Editing a minibinder against the BTB domain of mimivirus L35

The target was the BTB domain of L35, a putative BTB/POZ domain-containing protein from Acanthamoeba polyphaga mimivirus. Its site combined hydrophobic helical surfaces with loops and several acidic side chains.

Target sequence: TDLKLTLVDDYQQSITINVHKIILYIKCTFFEKLLLFNDGNITEKTINVPNVYVCRDIIESFYLVDNKSEVD

Starting binder, 92 residues: SEEEEAKLVSPETKQELIDILADILEKAKGKKEPYISLKNILRIKRILKKYNVKKAVLEKIMEILSEKYKDMPEPVKRLKKTLLFIYEMFNN

Backbone model:
Amino acid sequence: TDLKLTLVDDYQQSITINVHKIILYIKCTFFEKLLLFNDGNITEKTINVPNVYVCRDIIESFYLVDNKSEVD
Amino acid sequence: SEEEEAKLVSPETKQELIDILADILEKAKGKKEPYISLKNILRIKRILKKYNVKKAVLEKIMEILSEKYKDMPEPVKRLKKTLLFIYEMFNN
Repeated sequence: TDLKLTLVDDYQQSITINVHKIILYIKCTFFEKLLLFNDGNITEKTINVPNVYVCRDIIESFYLVDNKSEVD
Repeated sequence: SEEEEAKLVSPETKQELIDILADILEKAKGKKEPYISLKNILRIKRILKKYNVKKAVLEKIMEILSEKYKDMPEPVKRLKKTLLFIYEMFNN
């Protein structure tokens, strides 16, 4: 991993996950823009989200083969 | 007959979103925070991206649901916030 991402939510809960910038960049427009704005060299970032577990589930889904249907 | 003025969002697509969100709210009765399964997060994401669903459409859908579930405003408010967050993540 090359990015330490800290999520903080409306309930003041905080979790930190270790992720890969390239996965976030490819899978999510928000992270694509975030990484471009910060020159892509960051190793740590904190973002505010409505719920840390929803956001964690979304990010973890970036690492999955499409689970809407069986994917080759 | 599909409404082209709705940014190519068909009535069937709107109804699919409404059905998913209504089911989440039905299961949130008596709770403060609606539970949104990973399956439903991915279904919502798929619909929003594939059909280029705009923020205004989501807000109208949540207005419909707010009226239907006006006896439980807190879960509705929380669901709206999470839905808009999912939208912002992918349609920024």

All structures and outcomes were predicted by computation, not measured. Each round edited the baseline, the best binder so far, and edits were carried forward only where stated.

Round 1 changed Leu42 to Gly, Pro75 to Asp, Arg78 to Ala and Lys81 to Glu. Arg78 and Lys81 had formed salt bridges with target Asp10, while the other two made little or no contact. The variant seemed, in prediction, to bind far less strongly than the baseline, and had no reliable pose. Losing positive charge beside an aspartate was one plausible cause, and a helix-weakening glycine another.

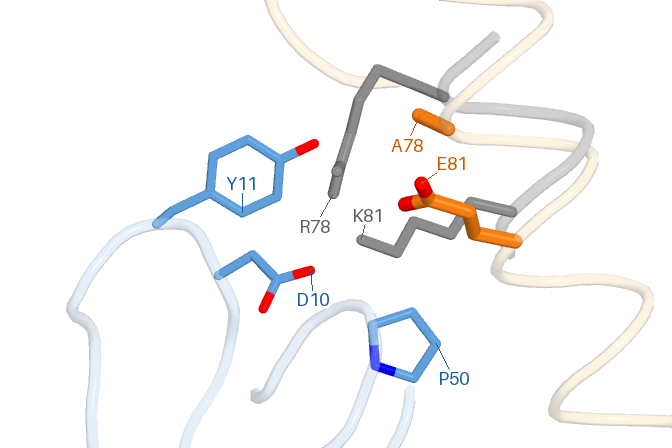
Arg78 to Ala and Lys81 to Glu near target Asp10, Tyr11 and Pro50, with old side chains gray, new ones orange and target residues blue. Each close-up shows one of several predicted models, with close polar atoms joined by dashes; a bond that most other predictions lack is treated as absent in the text.

Round 2 changed Thr82, which lay against target Val54, to Gln. Predicted engagement faded. Gln82 kept that contact, but binder Arg78 lost its bonds to target Asp10 and Pro50, suggesting that the longer side chain disturbed its neighbours in this setting.

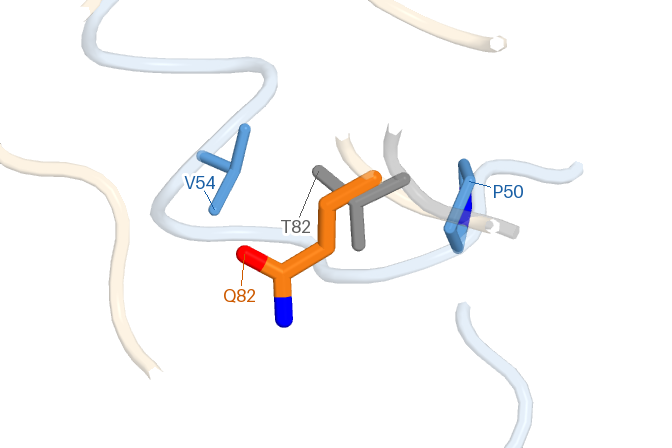
Thr82 to Gln near target Pro50 and Val54.

Round 3 changed Glu33 to Trp and Phe85 to Met. Glu33 had hydrogen-bonded to target Tyr11, and Phe85, in helix 5, had covered target Val49, Pro50, Cys55 and Ile58. Computed binding was far worse than the baseline's, with no dependable placement. Methionine may have filled that patch less well than a ring, although neither edit was isolated.

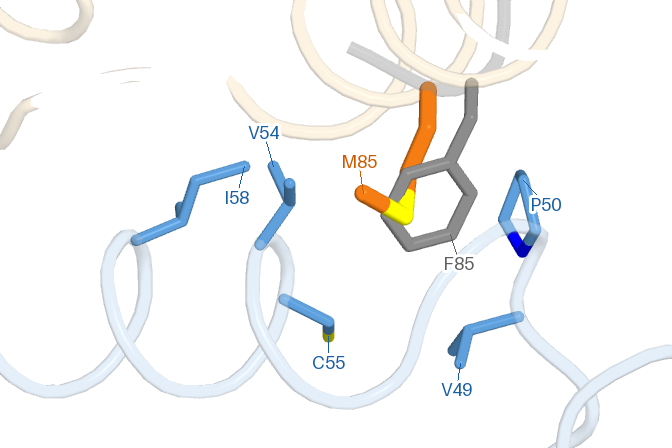
Phe85 to Met near target Val49, Pro50, Cys55 and Ile58.

Round 4 changed Ile41 to Thr and Arg46 to Asn in helix 3. Only Ile41 had a steady partner, target Ile58. The modelled interface bound worse, and its geometry was uncertain. A smaller, more polar residue at 41 perhaps gave up useful hydrophobic contact.

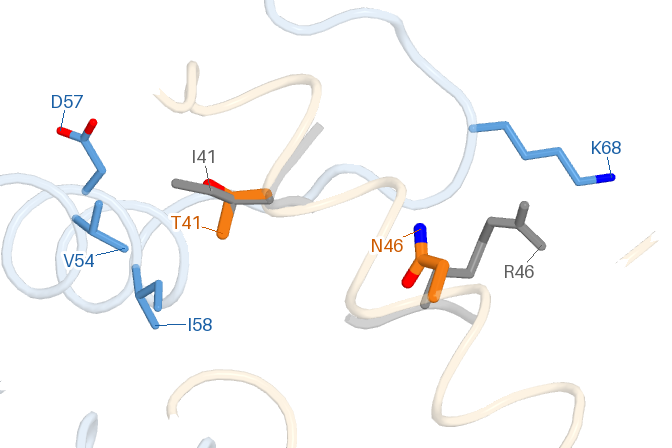
Ile41 to Thr and Arg46 to Asn, with target Val54, Asp57 and Ile58.

Round 5 changed Leu38 to Lys and Thr82 to Gln. The old residues had rested on target Asp57 and Val54, respectively. This variant was predicted to bind far more strongly, and became the baseline. Lys38 stayed against target Asp57 and added a salt bridge to Glu60, while Gln82 met target Asn51. Since Gln82 alone had hurt, placing lysine beside these acids probably drove the gain, possibly in cooperation with the glutamine.

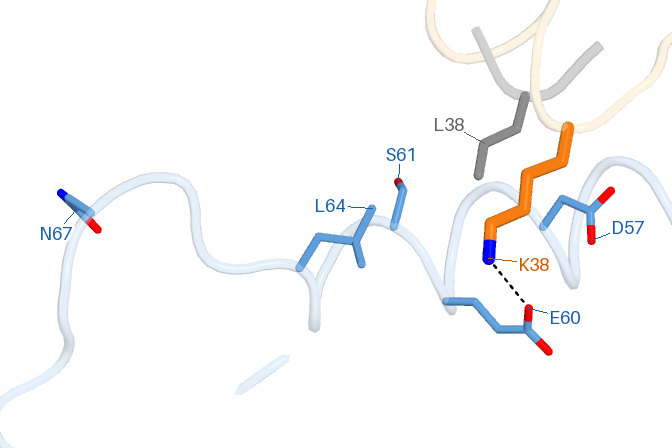
Leu38 to Lys near target Asp57 and Glu60.

Round 6 changed Glu33, a loop residue touching target Tyr11 and hydrogen-bonding to Asn51, to Gln. Predicted engagement remained about steady, and the baseline stood. The amide kept both contacts, so the negative charge appeared dispensable.

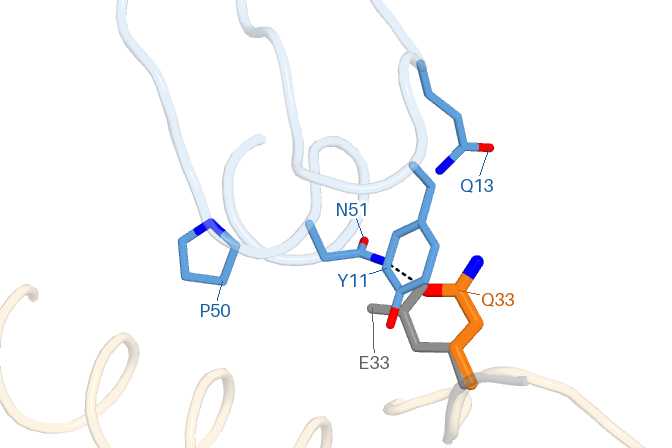
Glu33 to Gln near target Tyr11 and Asn51.

Round 7 changed Lys81 to Arg and Ile86 to Leu. Lys81 had engaged target Asp10 and Pro50, and Ile86 target Val54. Computed binding was far worse. Arg81 kept the salt bridge but left Pro50, Leu86 moved to target Ile58, and binder Gln82 lost target Asn51. Shape apparently mattered here even with charge and hydrophobicity conserved.

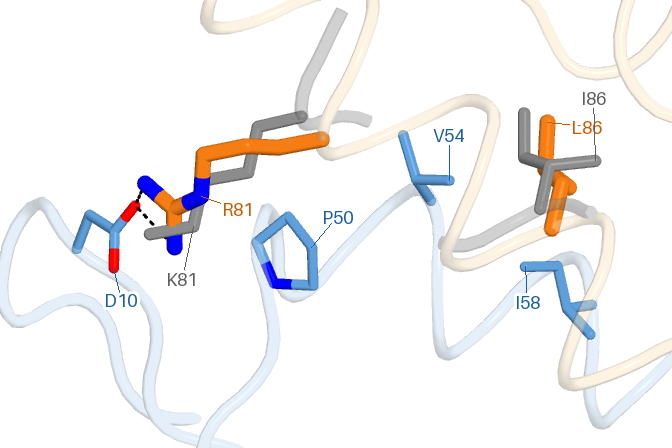
Lys81 to Arg and Ile86 to Leu near target Asp10, Pro50, Val54 and Ile58.

Round 8 changed Gln82, which rested on target Asn51, to Lys. The modelled interface bound far worse, and the binder could not be placed reliably. A positive charge may have been poorly accommodated against this uncharged part of the site.

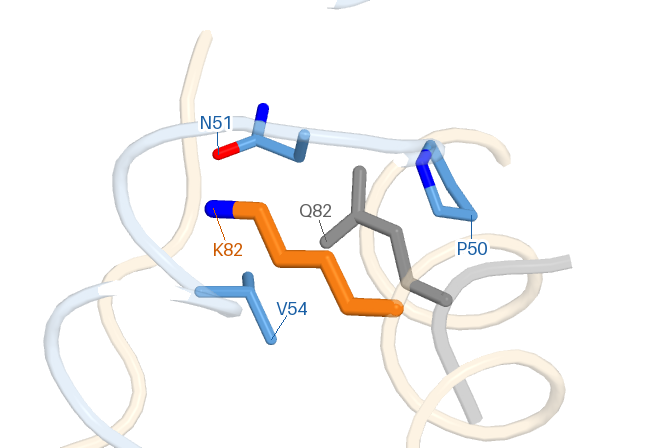
Gln82 to Lys near target Pro50, Asn51 and Val54.

Round 9 changed Lys81 to Tyr and Phe85 to Val, replacing the partner of target Asp10 and the ring on the hydrophobic patch. In prediction, the variant seemed to bind far less strongly. No clear pose emerged, and lost charge, lost bulk or both could have been responsible.

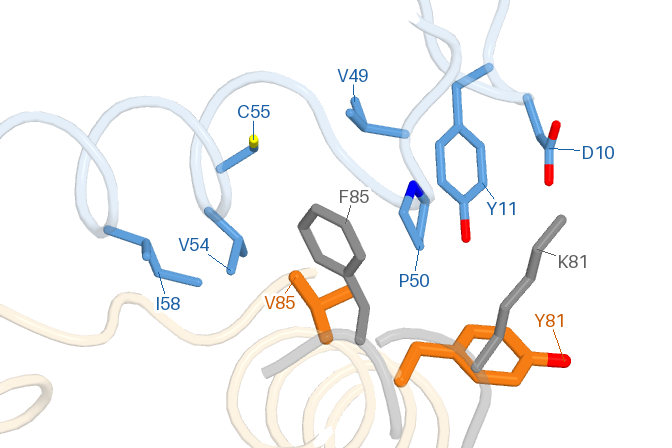
Lys81 to Tyr and Phe85 to Val near target Asp10, Val49, Pro50 and Ile58.

Round 10 changed Tyr35, a loop residue without a steady target contact, to Arg. Predicted engagement intensified, and the edit was kept. Arg35 lay across target Asn51, Tyr53 and Val54, and binder Ile41 regained contact with target Ile58. The long, flexible side chain probably reached surface that the ring had missed.

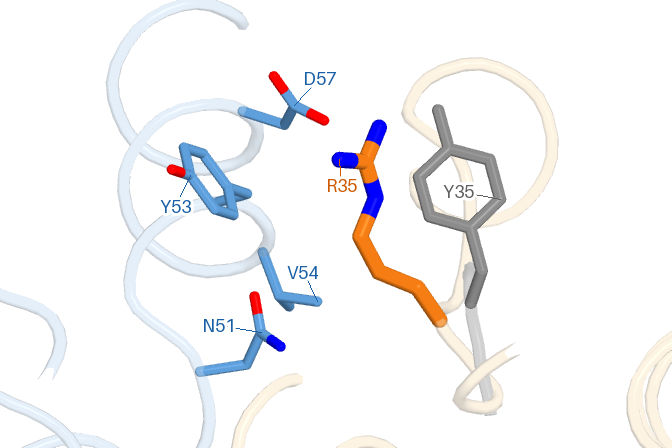
Tyr35 to Arg near target Asn51, Tyr53 and Val54.

Round 11 changed Arg78 to Asp and Ile86 to Phe. Arg78 had leaned on and hydrogen-bonded to target Tyr11, while Ile86 only grazed target Val54 and Ile58. Computed binding was far worse than the baseline's. Asp78 kept just the hydrogen bond, Phe86 pressed on Ile58, and binder Arg35 lost target Tyr53 and Val54. An acid near target Asp10, or crowding by the ring, might explain the drop.

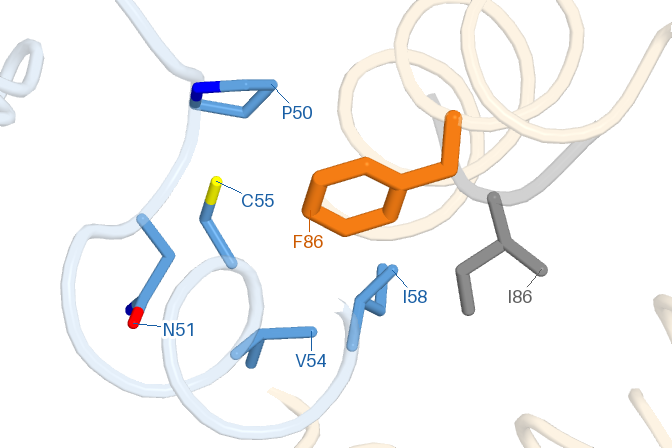
Ile86 to Phe near target Val54 and Ile58.

Round 12 changed Glu33 to Gln, Pro34 to Ile, Ile61 to Val and Glu88 to Leu. Glu33 had brushed target Tyr11 and Glu88 target Phe30; the others had no steady contact. The modelled interface bound better, and all four edits entered the baseline. Gln33 settled against Tyr11 and the Ile34 backbone hydrogen-bonded to it, while Val61 and Leu88 added no contacts. Replacing proline frees a backbone NH, which may have helped, but no edit could be credited alone.

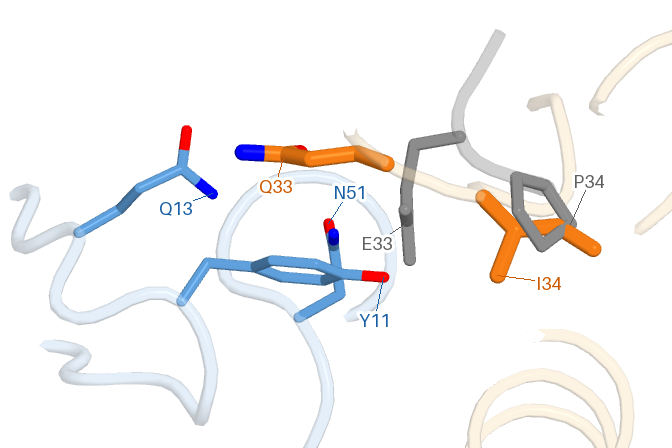
Glu33 to Gln and Pro34 to Ile near target Tyr11.

Round 13 changed Ile34 to Pro, Arg35 to Tyr, Glu74 to Lys and Gln82 to Asn. Ile34 had bonded to target Tyr11, Arg35 and Gln82 had shared target Asn51 and Val54, and Glu74 had no steady partner. The variant was predicted to bind far less strongly. Pro34, Tyr35 and Lys74 made no lasting contact, and the shorter Asn82 only skimmed the surface, so the loop and helix probably both loosened their hold.

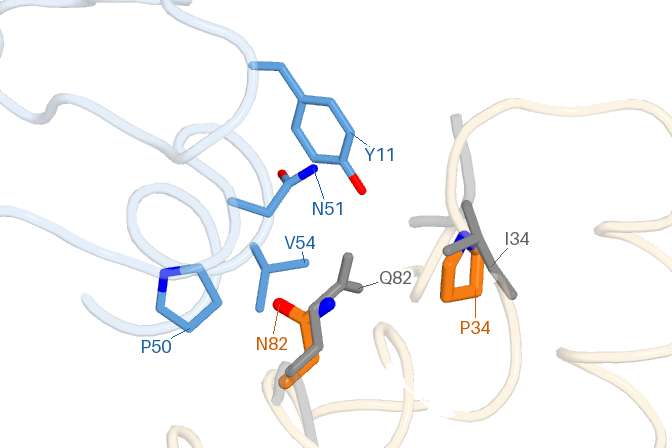
Gln82 to Asn and Ile34 to Pro near target Tyr11, Asn51 and Val54.

Round 14 changed Gln82 to Phe and Asn92 to Leu. Gln82 had touched target Asn51 and Val54, and the terminal Asn92 had hydrogen-bonded to target Lys27 and Thr29. Predicted engagement faded sharply, leaving no trustworthy pose. Excess bulk at 82 or the loss of the amide at 92 could have been the cause.

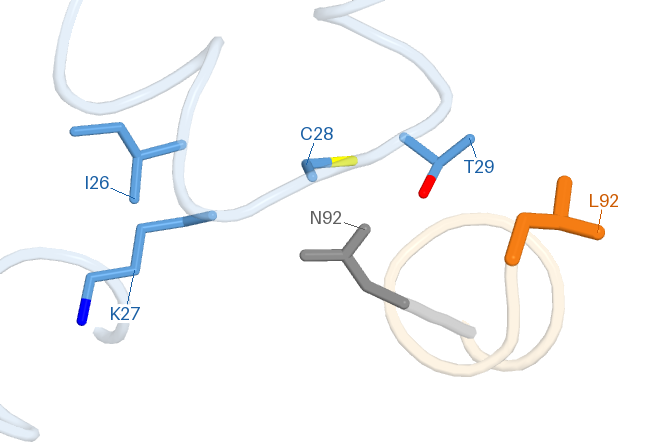
Asn92 to Leu near target Lys27 and Thr29.

Round 15 changed Lys81 to Tyr and Phe85 to Trp. Both old residues had touched target Pro50, with Lys81 also bridging to Asp10. Computed binding was far worse. Tyr81 lost the salt bridge, and Trp85 reached target Phe30 but left Cys55 and Ile58, suggesting a missing charge compounded by an ill-fitting ring.

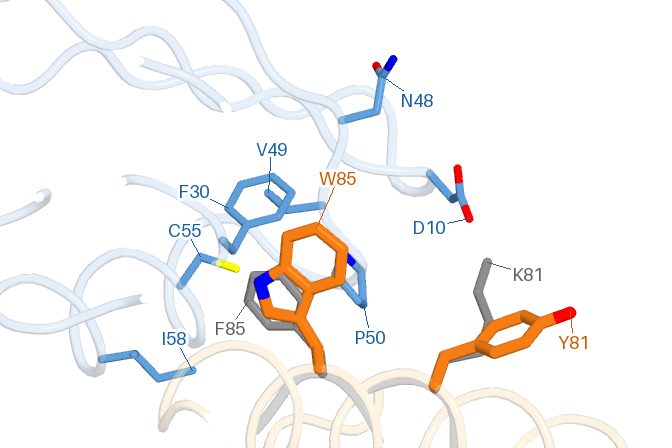
Lys81 to Tyr and Phe85 to Trp near target Asp10, Phe30, Pro50 and Ile58.

Round 16 changed Arg35 to Lys, Lys45 to Arg, Gln82 to Arg and Met89 to Leu. Arg35 and Gln82 had shared target Asn51 and Val54, Lys45 had paired with target Asp66, and Met89 had nestled among target Cys28, Phe30, Phe31 and Ile58. The modelled interface bound far worse. The binder shifted: Arg82 paired with target Asp10, Lys35 moved to target Tyr11, Leu89 kept only Ile58, and the salt bridges from binder positions 38 and 45 vanished. This displacement probably underlay the loss.

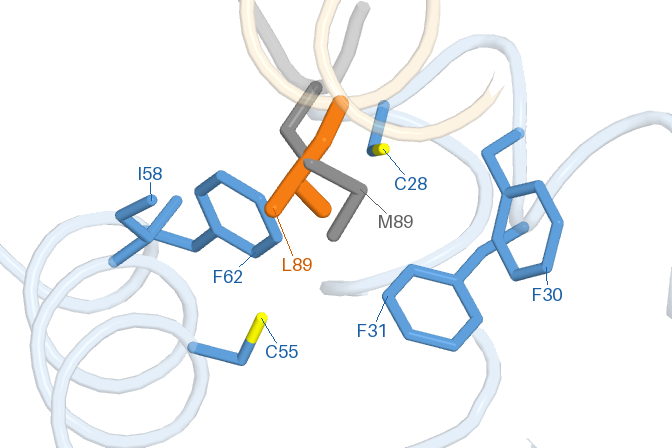
Met89 to Leu near target Cys28, Phe30, Phe31 and Ile58.

Round 17 changed only Gln82, the neighbour of target Asn51 and Val54, to Arg. The variant seemed, in prediction, to bind far less strongly. Arg82 again paired with target Asp10 and the binder again shifted, so this edit sufficed to displace it. The new salt bridge apparently could not repay the contacts lost elsewhere.

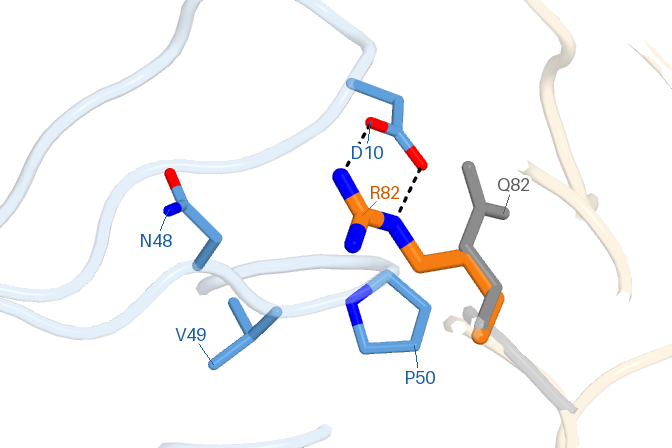
Gln82 to Arg near target Asp10 and Pro50, with the old binder laid onto the new pose.

Round 18 changed Ile41, which sat against target Val54 and Ile58, to Lys. Predicted engagement faded greatly, with no settled pose. Burying a charge against these hydrophobic side chains was probably costly.

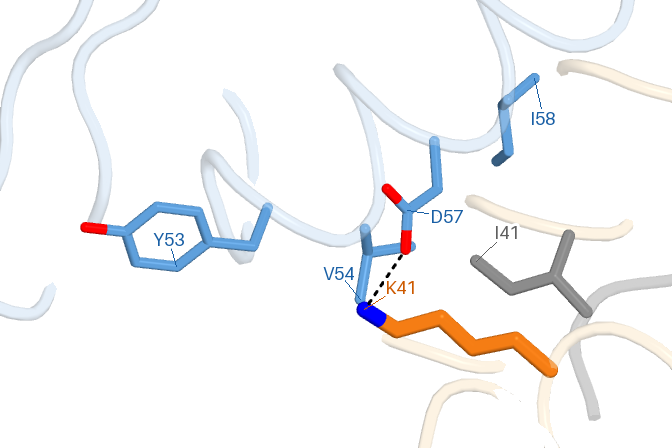
Ile41 to Lys near target Val54 and Ile58.

Round 19 changed Ile34 to Val, Arg35 to Thr, Lys38 to Leu and Phe90 to Tyr. Their target partners had included Tyr11, Tyr53, Glu60 and Phe62, respectively. Computed binding was about on par with that of the baseline, which stood. Val34 kept the backbone bond, Thr35 made only glancing contact, and Leu38 lost the salt bridge. Tyr90 kept its packing and added a hydrogen bond to target Ser61, which may have offset those losses.

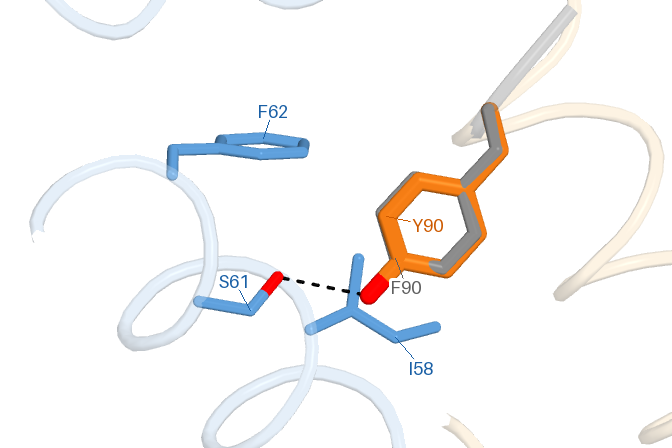
Phe90 to Tyr near target Ile58, Ser61 and Phe62.

The best design overall came from round 12 and was predicted to bind far better than the start. It carried Glu33 to Gln, Pro34 to Ile, Tyr35 to Arg, Leu38 to Lys, Ile61 to Val, Thr82 to Gln and Glu88 to Leu.

Final binder: SEEEEAKLVSPETKQELIDILADILEKAKGKKQIRISKKNILRIKRILKKYNVKKAVLEKVMEILSEKYKDMPEPVKRLKKQLLFIYLMFNN

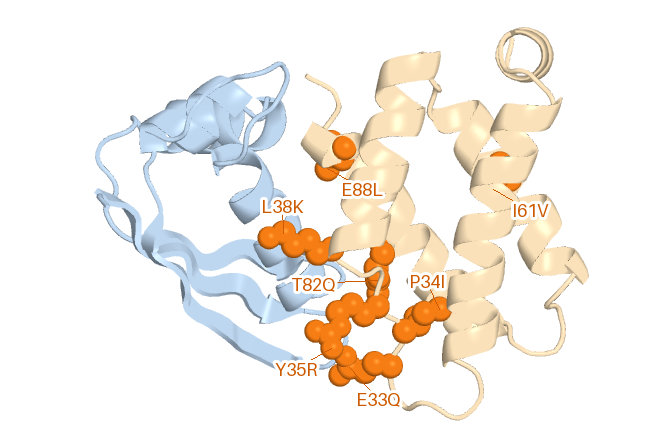
The final complex, with the target pale blue, the binder pale orange and side chains differing from the start as orange spheres.

The predictions favored a hydrophobic centre of binder Ile41, Phe85, Met89 and an aromatic residue at 90, gathered around target Ile58. Around it they favored lysines facing acids: binder Lys81 at target Asp10, Lys45 at Asp66 and Lys38 at Glu60, though the last was dispensable in one combination. They also favored a binder loop with a non-proline residue at 34 beside target Tyr11 and a long arginine at 35, along with glutamine at 82 when accompanied by the other retained edits. Binder Arg78 and Asn92 supplied further contacts, but neither was tested alone.

The clearest things to avoid were lysine at binder position 41 and either positive residue at 82, each shown by a single edit. Every variant that replaced Arg78, Lys81 or Phe85 was also predicted to bind far worse, although those edits always came with others.